Q: The target is a PilZ domain-containing protein from Gammaproteobacteria.

Target sequence: MSSDRRAYLRTALNAKVRVTHPTLGERVYNTRDISDGGVFVVSEEGERPNIGDRVQVQVQGLPVPAPILDMEVVRMTVDGFGLQFVNE

Starting binder: QEEEEEIEYMRRYLDAIKEMMEERPEEAIAILRLAMRAFSRYYRRVRRRLLRRALLGEEEEEEEREEFEEIEELMREAYDLLYELARLR

Modelled complex:
Amino acid sequence: MSSDRRAYLRTALNAKVRVTHPTLGERVYNTRDISDGGVFVVSEEGERPNIGDRVQVQVQGLPVPAPILDMEVVRMTVDGFGLQFVNE
Amino acid sequence: QEEEEEIEYMRRYLDAIKEMMEERPEEAIAILRLAMRAFSRYYRRVRRRLLRRALLGEEEEEEEREEFEEIEELMREAYDLLYELARLR
Repeated sequence: MSSDRRAYLRTALNAKVRVTHPTLGERVYNTRDISDGGVFVVSEEGERPNIGDRVQVQVQGLPVPAPILDMEVVRMTVDGFGLQFVNE
Repeated sequence: QEEEEEIEYMRRYLDAIKEMMEERPEEAIAILRLAMRAFSRYYRRVRRRLLRRALLGEEEEEEEREEFEEIEELMREAYDLLYELARLR
């Protein structure tokens, strides 16, 4: 891991997001990355949506409720899953 | 009216992000990027409504136009903030 960049990003990764899935319900995940294109969340394999599933995502932790984001599962790894904005 | 409430909400949310920037600037930048995508969706909905009314020959209300201009200003402020912060990183 790069020293300064990785340490700084790990500090910023205390963010949490609520992911709402039409059949699996709501769960809160810790983020690993947040970027302008998407979000990667940490998850165990047995409790995940499928690639292609549409979900609603809401960042947690601010005193004003965050906007709800429409996203799609686009990546799956052993550590979690990646979400990308749905194009309008 | 719902447009005015949405604009006030967007302002409050941006203010919360600005306050976070002093303590956790990288997280605030990422969260602002996500917020801009959500706000852009709202902006496009309002713009499309105004264009549709114009195409149908309907009267444009002064209040509605002023609200759209407020949304444009808010979006510009948010883009400028994001751009400045991303450039400094």

A: Every structure and binding outcome here is computed, not measured.

Q: Is the binder's Ala35→Gly variant a weaker or stronger partner for the target?

A: Much weaker, the predictions suggest. Either residue only grazes target Pro67, but binder Tyr13 loses target Val64 and Pro65, and binder Met20 loses target Leu62. Glycine may destabilize helix 2, outweighing small gains elsewhere. The starting design remains the reference.

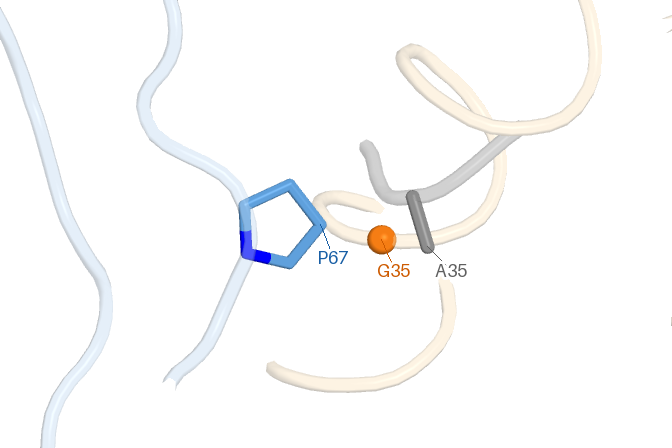
Ala35→Gly beside target Pro67, with the old side chain gray, the new orange and target residues blue. Here and below, any dashes link polar atoms that lie close in one sampled model; some don't hold up in repeat predictions, and the text doesn't count them.

Q: With Ala86→Arg, is binding tightened or loosened?

A: Seemingly neither, as modelled. Neither side chain at this helix 3 position makes lasting contact with the target, and the mutation is not kept.

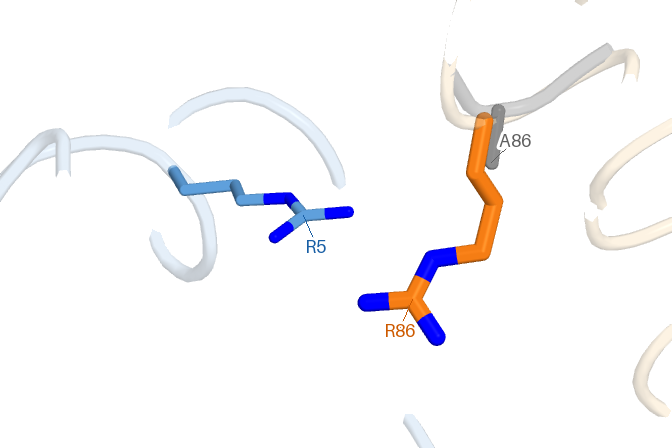
Ala86→Arg with target Arg5, the old binder overlaid on the new pose.

Q: Could Ala30→Trp boost affinity?

A: No, predicted binding falls sharply. The helix 2 alanine rests against target Ile34, while the variant has no reliable placement. The large indole probably lacks room.

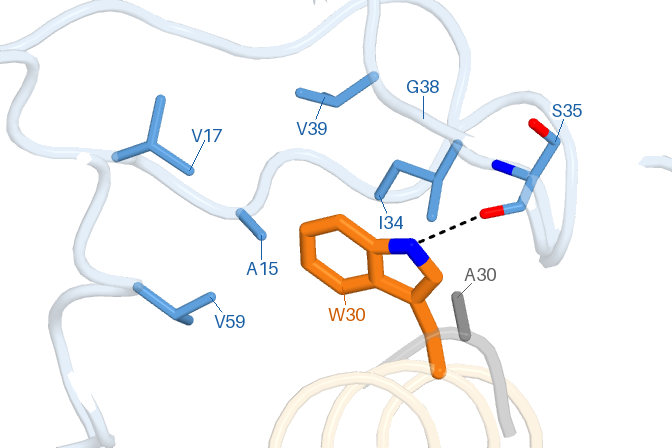
Ala30→Trp near target Val17, Ile34 and Val39.

Q: Does Ala30→Met/Ala38→Leu make a weaker or stronger partner?

A: Far weaker, by prediction, with no dependable pose. These helix 2 alanines touch target Ile34 and Pro67, respectively. Enlarging them may hold the helix off the surface, though either could be responsible.

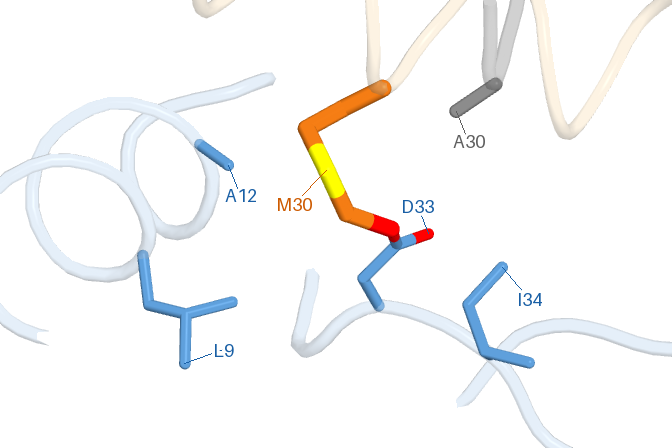
Ala30→Met near target Ala12 and Ile34.

Q: Does Ala30→Phe/Arg37→Gln tighten or loosen binding?

A: It loosens it greatly in the model, leaving the pose uncertain. Binder Arg37, on helix 2, normally hydrogen-bonds to the backbone of target Asp36 and lies against target Phe85. Losing that could matter, but crowding at binder position 30 is again plausible.

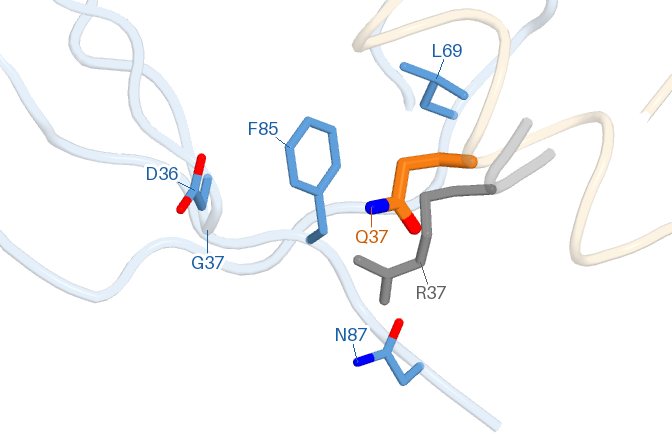
Arg37→Gln near target Asp36 and Phe85.

Q: Could Met20→Ser/Leu34→Lys/Arg37→Lys/Arg41→Trp improve binding?

A: No, a steep drop is predicted, and no pose is convincing. In the reference, binder Met20 covers target Leu62, binder Leu34 meets target Ile34, Leu69 and Phe85, and binder Arg41 forms a salt bridge with target Asp70. Burying lysine at position 34 is probably costly, but the mutations cannot be separated.

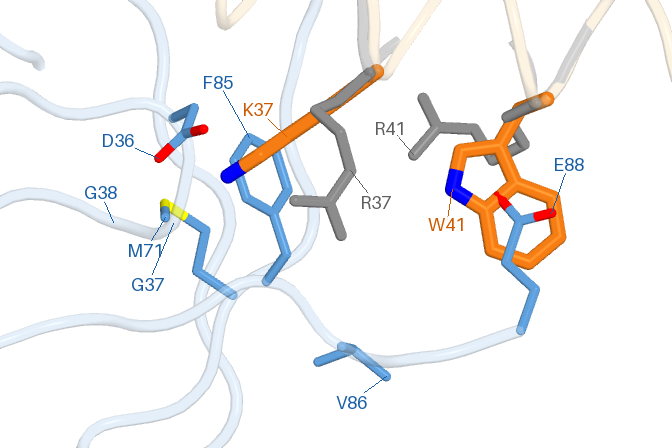
Arg41→Trp and Arg37→Lys near target Asp36, Phe85 and Glu88, the variant overlaid on the earlier pose.

Q: Is Glu26→Tyr a weaker or stronger partner?

A: Apparently neither, in the predictions. On helix 2, tyrosine settles against target Tyr8 and Ala12, which glutamate only brushes. The added contact brings no clear benefit, so the reference stands.

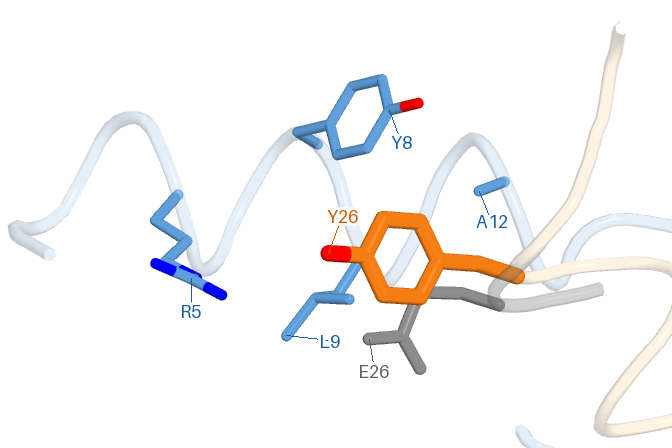
Glu26→Tyr beside target Tyr8 and Ala12.

Q: With Tyr13→Phe, is binding tightened or loosened?

A: Tightened, as modelled, and this becomes the reference. The helix 1 ring keeps target Leu62, Val64, Ala66 and Pro67 but releases Pro65. Binder Ala16 and Ile17 gain target Leu62, although the Arg41 salt bridge disappears. Removing the hydroxyl plausibly suits this nonpolar loop.

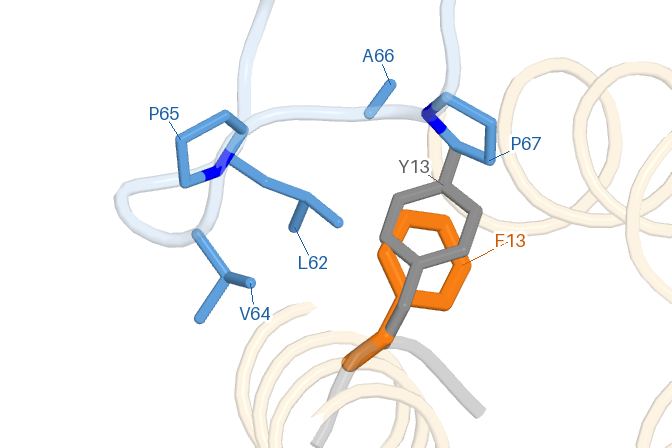
Tyr13→Phe against the target loop from Leu62 to Pro67.

Q: Could Ile29→Phe/Arg33→Tyr boost affinity?

A: Yes, predicted binding improves, and both helix 2 mutations join the reference. Arg33 only skims the target here, whereas Tyr33 lies on target Ile34 and hydrogen-bonds to the backbone of target Ser35 and Asp36. Binder Ile29 grazes target Ala12, and Phe29 has no stable contact. Tyrosine looks the likelier contributor, though neither is tested alone.

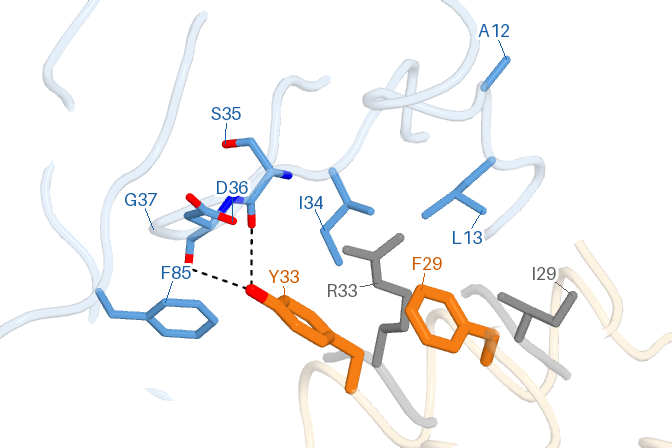
Arg33→Tyr and Ile29→Phe near target Ala12, Ile34, Ser35 and Asp36.

Q: Is Ile31→Val a weaker or stronger partner?

A: Weaker, the model suggests, so isoleucine stays. From helix 2 it reaches target Val59, Gly61 and Leu62. Valine misses Gly61, and binder Ala16 loses target Leu62. The shorter side chain probably underfills this spot.

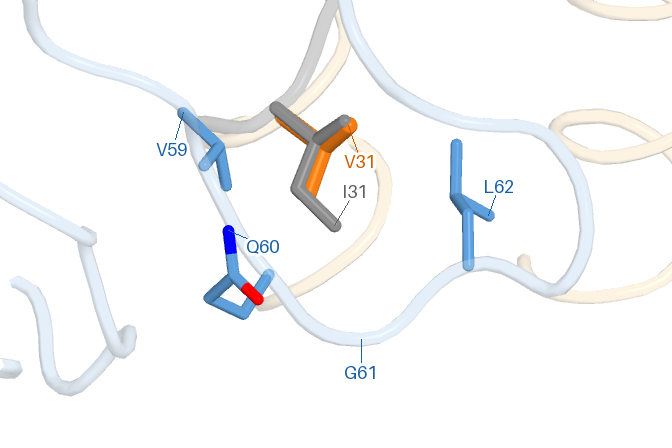
Ile31→Val beside target Val59, Gly61 and Leu62.

Q: Does Ala16→Pro tighten or loosen binding?

A: It is predicted to loosen it. The residue trades target Leu62 for Pro63 and Val64, while binder Ile31 loses target Gly61. Proline lacks a backbone NH and may distort helix 1.

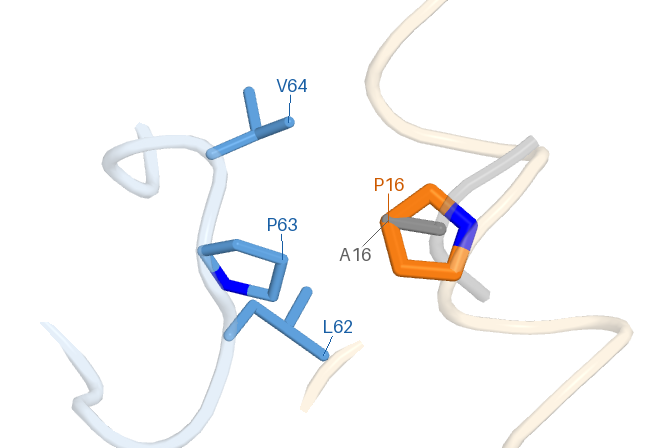
Ala16→Pro beside target Leu62, Pro63 and Val64.

Q: Could Ile31→Glu/Arg37→Gly strengthen binding?

A: No, computed binding is far poorer, with no trustworthy pose. Glutamate would bring charge against target Val59 and Leu62, while glycine removes the side chain covering target Phe85 and may weaken the helix. Either could explain it.

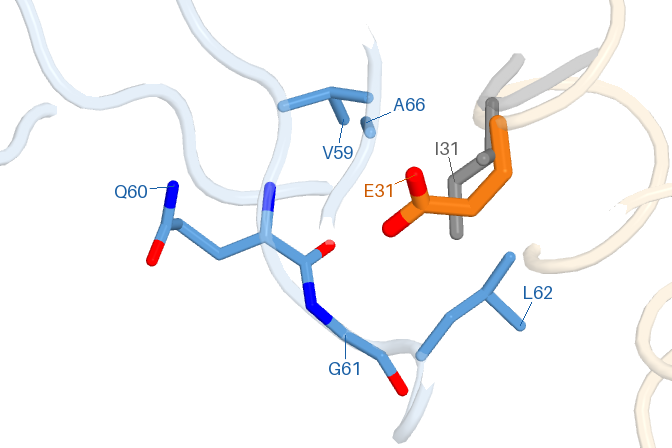
Ile31→Glu near target Val59 and Leu62, the variant overlaid on the earlier pose.

Q: Is Glu23→Thr/Glu27→Gln/Leu34→Met/Arg37→His a weaker or stronger partner?

A: Stronger, by prediction, making it the new reference. Binder Met34 keeps target Val59 and Phe85, exchanging target Ile34 for Val39 and Leu69. Binder His37 retains target Phe85 without the hydrogen bond to Asp36. Binder Tyr33 gives up its bonds to target Ser35 and Asp36 but gains Leu13 and Phe85. Binder positions 23 and 27 still contribute little contact. Flexible methionine may fit the hydrophobic patch better, but no mutation can take sole credit.

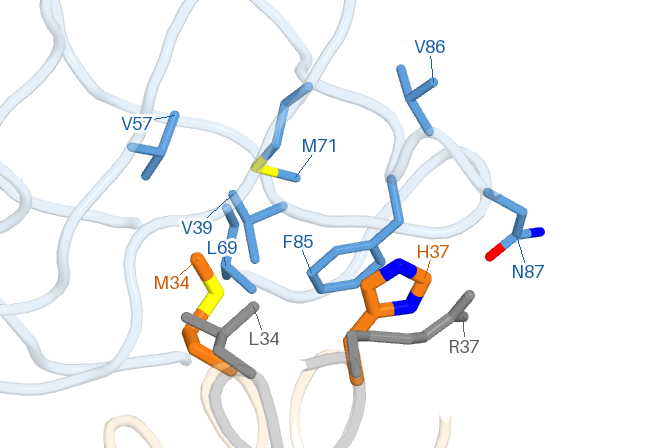
Leu34→Met and Arg37→His near target Val39, Leu69 and Phe85.

Q: With Met20→Phe/Met34→Tyr/Ala35→His/His37→Asp, is binding tightened or loosened?

A: Greatly loosened, as modelled, and the placement is unreliable. Larger rings may crowd target Leu62, Val39 and Pro67, while aspartate puts charge beside target Phe85. The individual effects are unknown.

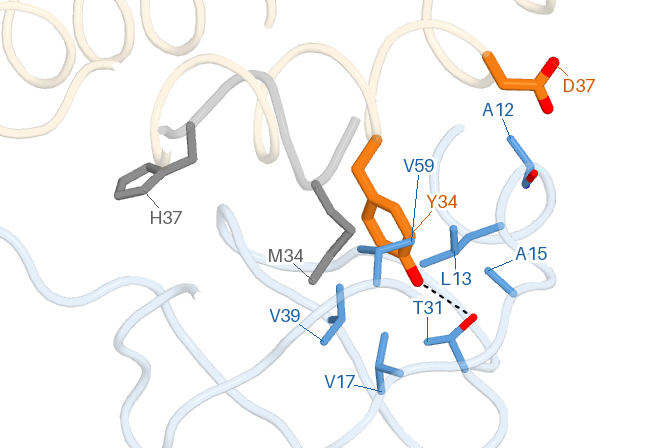
Met34→Tyr and His37→Asp, with target Leu13, Val17, Val39 and Val59.

Q: Could Tyr9→Glu/Glu64→Val/Glu70→Asp/Arg89→Leu boost affinity?

A: No, predicted affinity drops heavily. Binder Tyr9, on helix 1, lies on target Val64 and Pro65 and hydrogen-bonds to the Pro65 backbone. Glutamate merely brushes Pro65. The other mutated positions have little or no target contact, so losing the ring is the likeliest cause.

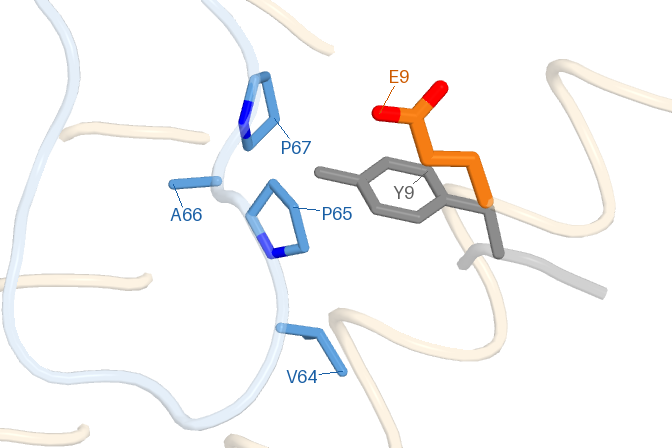
Tyr9→Glu beside target Val64 and Pro65.

Q: Is Tyr9→Glu/Met20→Lys a weaker or stronger partner?

A: Far weaker in the predictions, so the reference holds. Binder Lys20 keeps target Leu62 and adds a hydrogen bond to the Gly61 backbone, but Glu9 has no lasting contact. The pose moves, and binder Phe13 loses target Val64. This again points to Tyr9, without clearing lysine.

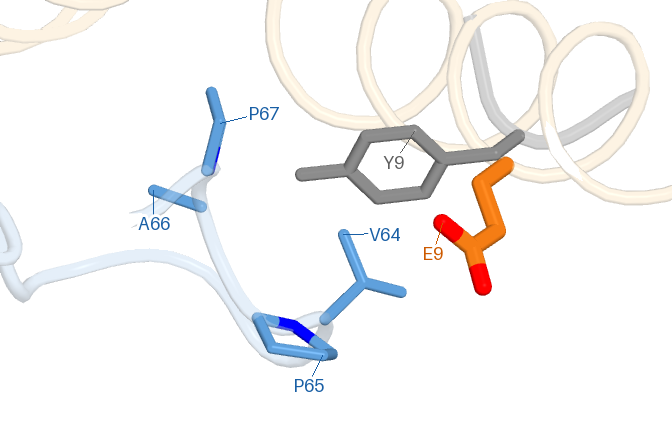
Tyr9→Glu near target Val64, Pro65, Ala66 and Pro67.

Q: Which design is best overall?

A: The one carrying Tyr13→Phe/Glu23→Thr/Glu27→Gln/Ile29→Phe/Arg33→Tyr/Leu34→Met/Arg37→His. It is predicted to bind far better than the start, with a confidently modelled interface.

Final binder: QEEEEEIEYMRRFLDAIKEMMETRPEQAFAILYMAMHAFSRYYRRVRRRLLRRALLGEEEEEEEREEFEEIEELMREAYDLLYELARLR

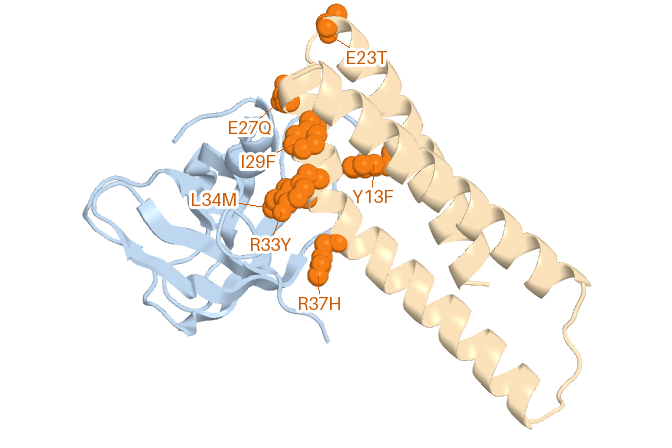
The final complex, with the target pale blue, the binder pale orange and side chains differing from the start as orange spheres.

Q: What does this target want from a binder?

A: The predictions favor closely fitted, mostly nonpolar side chains on two helices. On helix 1, Tyr9 and Phe13 supply rings for the target loop from Leu62 to Pro67, with Ala16, Ile17 and Met20 around target Leu62.

On helix 2, Ile31 fits against target Val59 and Leu62, and flexible Met34 meets target Val39, Val59, Leu69 and Phe85. Rings suit the neighboring positions: in the final model, binder Phe29 and Tyr33 cover target Leu13 and Ile34, while binder Tyr33 and His37 touch target Phe85.

The predictions favor keeping binder positions 30, 35 and 38 as alanine. They argue against bulk at 30, shortening Ile31, proline at 16 and glycine at 35. Charge at 9, 31 or 34 also looks unfavorable, though that evidence comes only from combined mutations.